The problem posed by this site is one of mixed chemistry. The target, an exonuclease domain-containing protein from Desulfovibrio, presents a strand running from Leu32 to Leu39, in which nonpolar side chains such as Leu32, Phe36 and Val37 alternate with polar or charged ones such as Lys34 and His38. Beside it lie a loop from Gly137 to Asn141 and helical residues that include Leu146 and Leu150. A binder has to cover the nonpolar surface without stranding the polar groups of the strand and loop, many of which belong to the backbone. The binder examined here is a 71-residue minibinder that approaches with two helices, the loop between them, and a short C-terminal strand. No binding has been measured for any design discussed; the structures and the outcomes alike are computed.

Target sequence: MSVFCAIDYETCGPERYAACSIGLVRIENGRLGKSFVHLIRPPSRRVLFTDVHGLTWRDLCNQPTYPELWPVIADFVQGCDGFVAHNASFDRSVWRSCCETFGLPDPNLPFYCTLKGSRATLNLSSYRLNIVCSSLGIPLNHHEALSDALGCAAIFLELGRRGLDVERMRLNPPARKKCRCS

Starting binder sequence: MLSELERVKRAFRRAIRRHAKYFSPDELANYRRTIEVSRHADVLRMWLNIFLHAAKRLKKGLPPYQYFYIN

Predicted structure:
């Protein structure tokens, strides 16, 4: 039996650790579970990408930082076998960058990509989240991390119902840039 | 007998009627569209729970989509 957590971040700076919103949805026993959403105070008051996420420093300045939220985030993802995200390499880079930058204990869970799974299962001209959701009758109802995490979770379940092996969605470990001795 | 999806759609429409005064017309239109396009009862039930938590928060003058678990 496998437990997954759909995850979606919004970022407000060029650094991968510049998270300003997180959405989480548990997926247990082939069913949607509880969800979590929170705004995050980024390390810099210079907030970029407002045209995408709609957030300003005024929205973020009194929010908890990522490390302050970490105990709640870690508790929420406890017992999960992996994360699910649409274009999961992005969310994996944010998760890992936050854990590294803020010195947090990364459980190093595998990431599963619904974009990758959608390409393997569906025949669409685009695999952007909104196009995949529309094709599957899954509503997306705001440009918010919770809405996107829920859409991703629903895609994950629907692809499974269509017979996709979940391991087809698993991302390879990120490349390392260390010196190698053969 | 109504399907689970139709039961959830009915419940969500009732919730919108009950709590409409706490939301802008644009927000309500978005929730109504969510009801109409959904083909998945479990996904729509999650959206109903999100709406109900938001309504409860707005009634208290609190931000509707932040600072808490949504079940």
């Amino acid at each position: 039996m496998s437990v997954f957590c759909a995850i979606d971040y919004e970022t407000c700076g060029p650094e991968r650790y510049a998270a300003c919103s997180i959405g989480l949805v548990r997926i247990e026993n082939g069913r949607l579970g509880k969800s979590f959403v929170h705004l995050i105070r980024p390390p810099s008051r210079r907030v970029l990408f407002t045209d995408v996420h709609g957030l300003t420093w005024r929205d973020l300045c009194n929010q908890p930082t990522y490390p302050e939220l970490w105990p709640v985030i870690a508790d929420f993802v406890q017992g999960c076998d992996g994360f699910v995200a649409h274009n999961a390499s992005f969310d994996r880079s944010v998760w890992r960058s936050c854990c590294e930058t803020f010195g947090l204990p990364d459980p190093n869970l595998p990431f599963y990509c619904t974009l990758k799974g959608s390409r393997a299962t569906l025949n669409l001209s685009s695999y952007r989240l909104n196009i995949v959701c529309s094709s599957l009758g899954i509503p997306l109802n705001h440009h918010e991390a919770l809405s996107d995490a829920l859409g991703c979770a629903a895609i994950f379940l629907e692809l499974g119902r269509r017979g996709l092996d979940v391991e087809r969605m698993r991302l390879n470990p990120p490349a390392r840039k260390k010196c190698r001795c053969s | 007998m109504l399907s689970e999806l139709e039961r959830v759609k009915r419940a969500f429409r009732r919730a919108i009627r009950r709590h409409a005064k706490y939301f802008s017309p644009d927000e309500l239109a978005n929730y109504r569209r969510t009801i109409e396009v959904s083909r998945h009862a479990d996904v729509l039930r999650m959206w109903l729970n999100i709406f109900l938590h938001a309504a409860k928060r707005l009634k208290k003058g609190l931000p509707p989509y932040q600072y808490f678990y949504i079940n």

In the starting design, the binder's Thr34, Val37 and Val43 lie against the target's Pro139, while Met46, Trp47 and Ile50 cover Leu32, Leu146 and Leu150. The binder's loop residue Arg39 pairs backbone to backbone with Gly137, and its strand residue Ile70 does the same with Ser35. This design is the first incumbent, and each mutant is compared with the incumbent of the moment.

The first mutant carries Q66W, in the loop that leads into the binder's strand. It ranks far worse than the incumbent, which is retained. Gln66 rests on the target's Leu39, whereas the Trp66 mutant yields no reliable bound arrangement. Tryptophan is much the larger side chain, and a plausible inference is that the space beside Leu39 does not accommodate it.

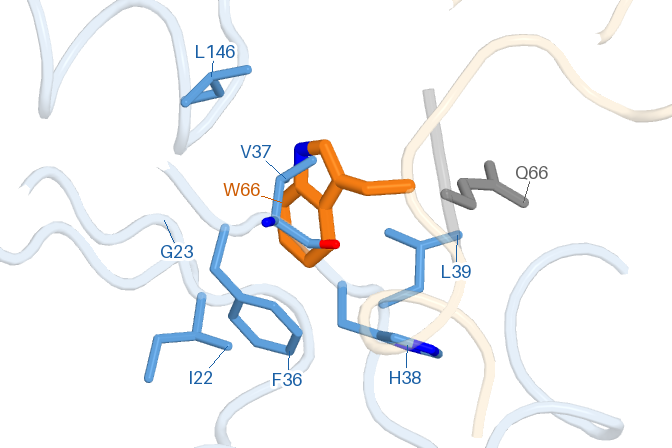
Close-up of Q66W laid onto the earlier design's pose, with the old side chain gray, the new one orange and target residues including Val37, His38 and Leu39 blue. Here and below, any dashes link polar atoms that lie close in one sampled model; a bond that most other predictions lack is treated as absent in the text.

The next mutant combines Y31A, on the second helix, with Y67Q and Y69R, on the strand. The combination is strongly disfavored by the calculation, and the incumbent stands. Tyr31 makes only slight contact with the target's Asn141, but Tyr67 lies on His38 and Tyr69 covers Phe36 and Phe76. The mutant has no dependable predicted pose. Placing a charged arginine where an aromatic ring met two phenylalanines is a likely contributor, though the three substitutions cannot be separated.

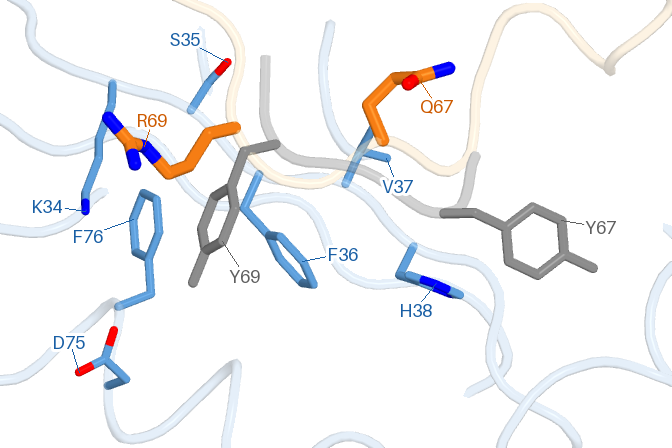
Close-up of Y67Q and Y69R laid onto the earlier design's pose, near target residues Phe36, His38 and Phe76.

At the neighboring strand position, the substitution is F68L. This mutant comes out far ahead in the prediction and becomes the incumbent. Phe68 only grazes the target's Phe36 and Val37, while Leu68 sits firmly against Phe36. The smaller, nonaromatic side chain may simply fit better there, although so modest a change in contacts does not fully account for so large a gain.

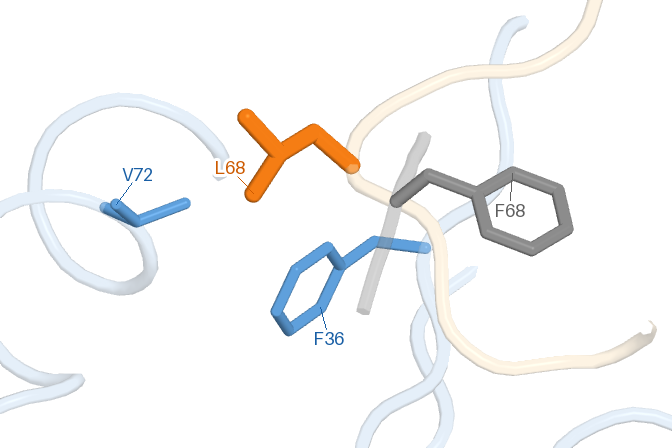
Close-up of F68L beside target residues Phe36 and Val72.

R39K and H40F, adjacent in the loop between the binder's helices, are introduced together. The double mutant is a poorer predicted binder, and the incumbent is kept. Arg39 uses its side chain to hydrogen-bond to the backbone of the target's Ser135 and also contacts Leu136; Lys39 loses both contacts but keeps the backbone pairing with Gly137. His40 hydrogen-bonds to the backbone of Leu136, whereas Phe40 lies against Ile138 and Glu158. Elsewhere, the binder's Tyr65 gains contact with Glu144. The lost hydrogen bonds may outweigh the added contacts, but the pair does not show which substitution matters.

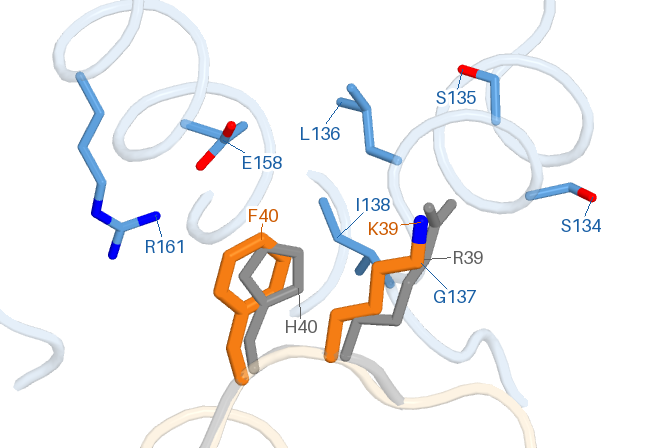
Close-up of R39K and H40F near target residues Ser135, Leu136, Gly137 and Glu158.

H40F appears again, now with N71D at the binder's C-terminus. This mutant ranks worse, so the incumbent remains. The exchange at position 40 is the same: a hydrogen bond to the backbone of Leu136 gives way to contact with Ile138 and Glu158. Asn71 touches the target's Lys34 only lightly, and so does Asp71. The opposite charges of aspartate and lysine evidently bring no closer contact in the model.

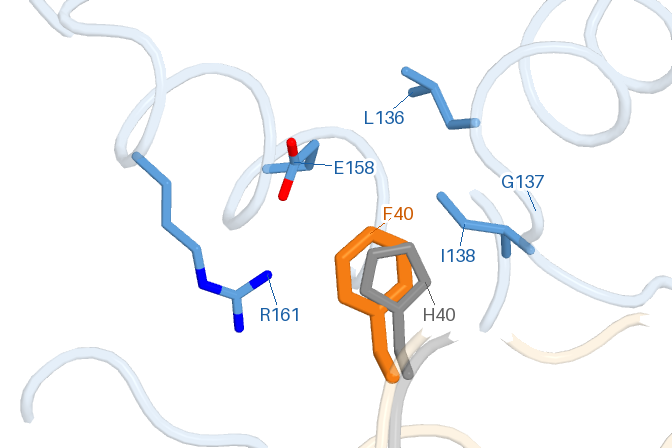
Close-up of H40F near target residues Leu136, Ile138 and Glu158.

The following mutant pairs P64G, in the loop before the strand, with Y67S. The pair is disfavored by the calculation and is not carried forward. Neither Pro64 nor Gly64 has a steady contact with the target. Tyr67 pairs through its backbone with Val37 and covers Val37 and Leu146; Ser67 rests on His38 instead. The binder's Gln66 also loses a hydrogen bond to the target's Gln63. Glycine is more flexible than proline, which may leave the loop less well held, but the contribution of each substitution stays unresolved.

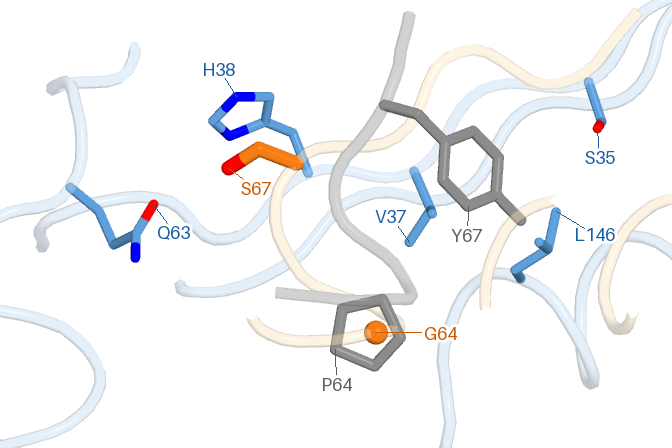
Close-up of P64G and Y67S near target residues Val37, His38, Gln63 and Leu146.

N30T lies on the second helix. As a single substitution it ranks worse, and the incumbent is unchanged. Asn30 rests on the target's His142, and Thr30 on the adjacent Asn141. One contact replaces another, so the contacts alone do not explain the loss.

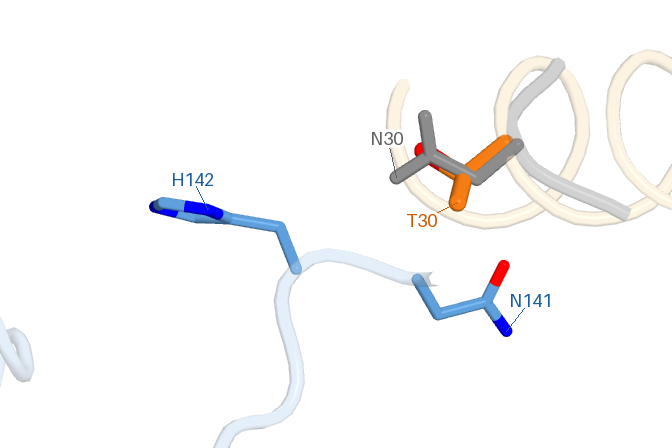
Close-up of N30T beside target residues Asn141 and His142.

H40F is also modelled alone. It is predicted to be strongly damaging, and His40 stays in the incumbent. With no partner to share the effect, the loss belongs to this substitution. Phe40 again gains Ile138 and Glu158 and forfeits the hydrogen bond to the backbone of Leu136. Phenylalanine has no polar group in its side chain with which to restore that bond, and this probably costs more than the new contacts return.

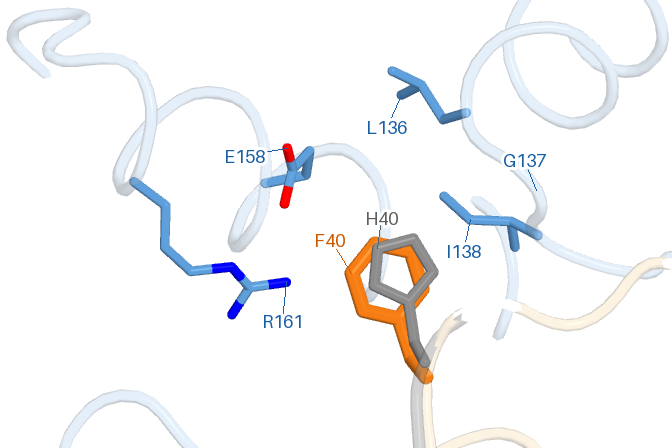
Close-up of H40F, modelled as a single substitution, near target residues Leu136, Gly137 and Ile138.

Y65I changes the loop just before the strand. The mutant comes out behind in the prediction, leaving the incumbent in place. Tyr65 meets the target's Val37 only slightly, while Ile65 makes fuller contact with it. At the same time, the backbone pairing between the binder's Tyr67 and Val37 disappears. That loss may be part of the cost, since a better local nonpolar contact is evidently not enough.

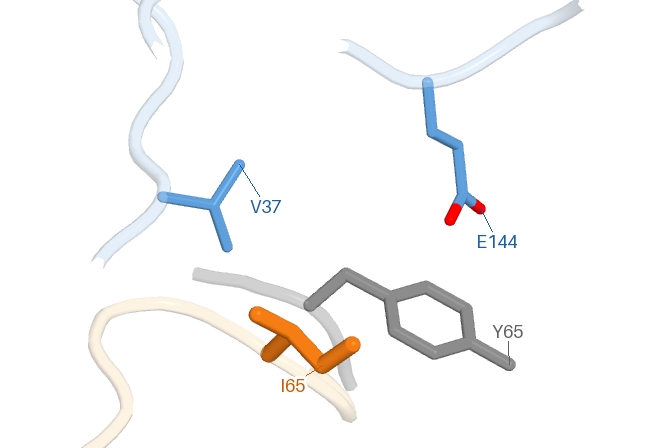
Close-up of Y65I beside target residues Val37 and Glu144.

M46E, on the third helix, is combined with L68F and I70V on the strand. The triple mutant ranks far worse, and none of its substitutions is retained. Met46 covers the target's Leu150; Glu46 reaches both Leu32 and Leu150. Phe68, like Leu68, contacts Phe36. Ile70 pairs through its backbone with Ser35, but Val70 loses this and only brushes Lys34, while the binder's Asn71 gains a side-chain hydrogen bond to the backbone of Gly33. A charged glutamate between two leucines is a likely liability, though its share cannot be isolated.

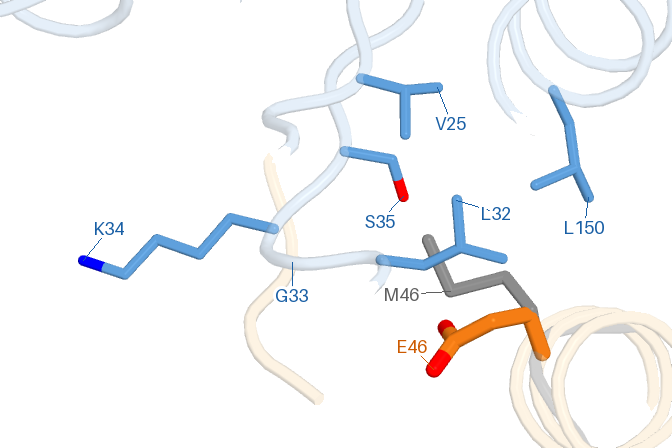
Close-up of M46E near target residues Leu32, Lys34 and Leu150.

Another triple mutant joins R39K, Q66K and I70V. It too is a far poorer predicted binder, and the incumbent persists. In the incumbent, Arg39 bonds to the backbone of Ser135 and pairs with Gly137, Gln66 contacts Leu39 and hydrogen-bonds to Gln63, and Ile70 pairs with Ser35. The mutant offers no trustworthy pose, so there are no new contacts from which to assign a cause.

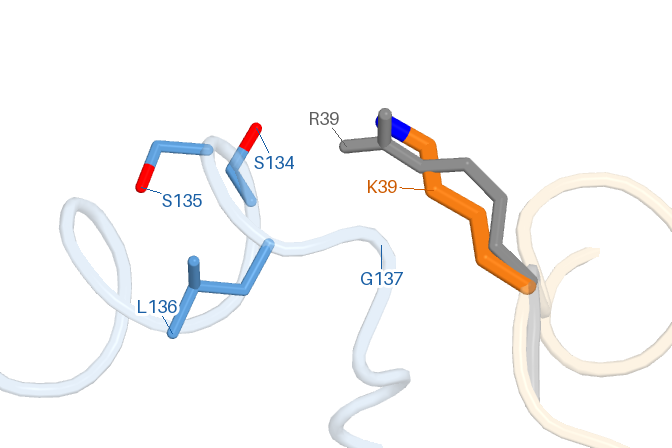
Close-up of R39K laid onto the earlier design's pose, near target residues Ser135, Leu136 and Gly137.

T34I and M46I, on the second and third helices, are tested together. The double mutant is predicted to be advantageous and becomes the incumbent. Ile34 keeps the contact that Thr34 makes with the target's Pro139, and Ile46 adds Leu32 to Leu150. The binder's Arg33 gains hydrogen bonds to Asn141 and to the backbone of Leu140, and Arg39 gains one to the backbone of Leu136; the backbone pairing of Tyr67 with Val37 is lost. Isoleucine's nonpolar side chain suits these nonpolar neighbors, but the gain belongs to the pair.

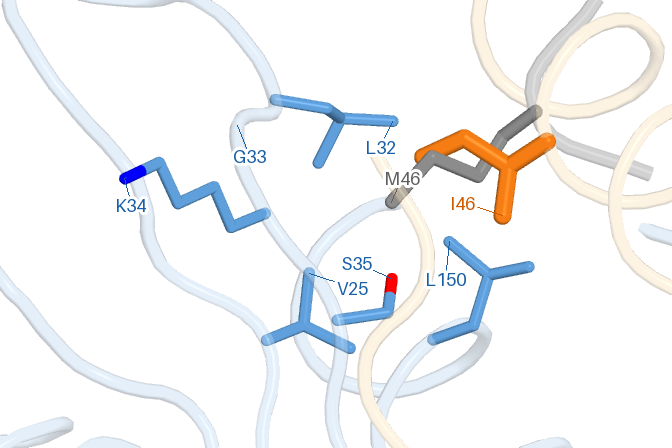
Close-up of M46I near target residues Leu32 and Leu150.

R39K returns, this time with Q66S. The calculation places this mutant about level with the incumbent, which is retained. Lys39 gives up the side-chain hydrogen bonds to the backbones of Ser135 and Leu136 but keeps the backbone pairing with Gly137. Ser66 still contacts Leu39 and now pairs with it backbone to backbone. This gain may offset the losses at position 39.

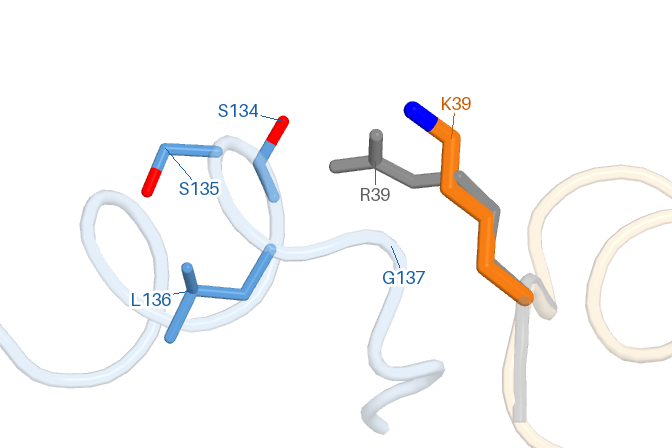
Close-up of R39K, modelled together with Q66S, near target residues Ser135, Leu136 and Gly137.

R39K is next combined with N49K, on the third helix, and Y67S, on the strand. The triple mutant ranks better and replaces the incumbent. Lys39 again keeps only its Gly137 contacts, and position 49 has no steady contact with the target in either form. Ser67 rests on His38, where Tyr67 lay on Val37, and the binder's Ile70 gains contact with Ser35. Serine's small size may let the strand settle closer, but the contacts do not settle which substitution is responsible.

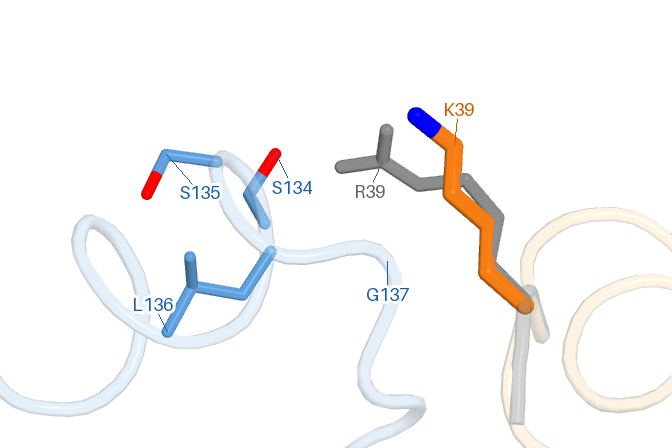
Close-up of R39K, modelled together with N49K and Y67S, near target residues Ser135, Leu136 and Gly137.

K39L revisits the same loop position by itself. The substitution is predicted to be tolerated, with no clear change in rank, and Lys39 remains. Both side chains accompany the same backbone pairing and the same contact with the target's Gly137. The positive charge therefore appears to contribute little here.

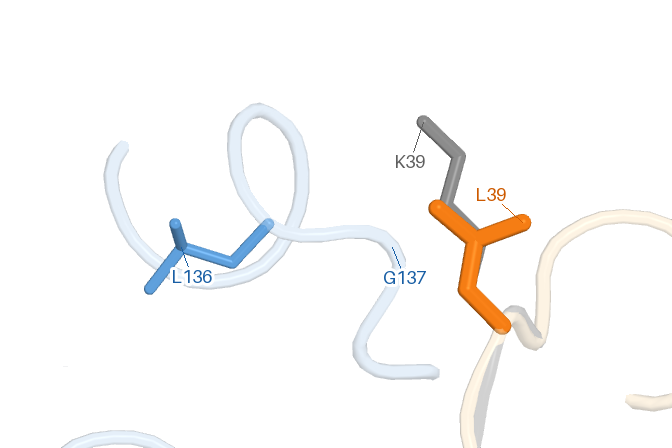
Close-up of K39L beside target residues Leu136 and Gly137.

The best design overall is thus the mutant that introduced R39K, N49K and Y67S, which also carries F68L, T34I and M46I from earlier incumbents. It ranks far better than the starting design, and its predicted interface is well defined.

Final binder sequence: MLSELERVKRAFRRAIRRHAKYFSPDELANYRRIIEVSKHADVLRIWLKIFLHAAKRLKKGLPPYQSLYIN

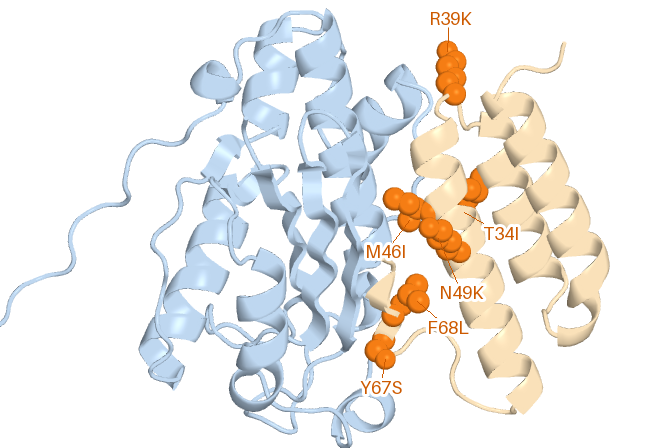
The whole final complex, with the target pale blue, the binder pale orange and the side chains that differ from the start shown as orange spheres.

Taken together, the predictions favor a binder that meets this target in three ways. Against Pro139, Leu32, Leu146 and Leu150, the helices need nonpolar side chains: Ile34, Val37, Val43, Ile46, Trp47 and Ile50 fill this role, though only positions 34 and 46 are varied, and their isoleucines are tested only as a pair. A charge at position 46 is best avoided, with the caution that Glu46 appears only in a triple mutant.

Along the target's loop, position 40 calls for a side chain that can hydrogen-bond to the backbone of Leu136. Histidine does so, and phenylalanine is disfavored every time, including alone. Position 39 is more permissive, provided that its backbone pairing with Gly137 survives. Asn30 is preferred to threonine, for reasons that remain unclear.

Along the target's strand, the binder's own strand should preserve backbone pairing, in the final model with Ser35, Val37 and Leu39. Leu68 is clearly favored over phenylalanine, and Tyr65 over isoleucine. Position 66 accepts glutamine, and apparently serine, but not tryptophan. Ser67 is acceptable in the final context, though it also occurs in a losing pair. Tyr69, set against Phe36 and Phe76, and Ile70 are prudent to keep, since their replacements occur only in losing combinations that leave the individual effects open.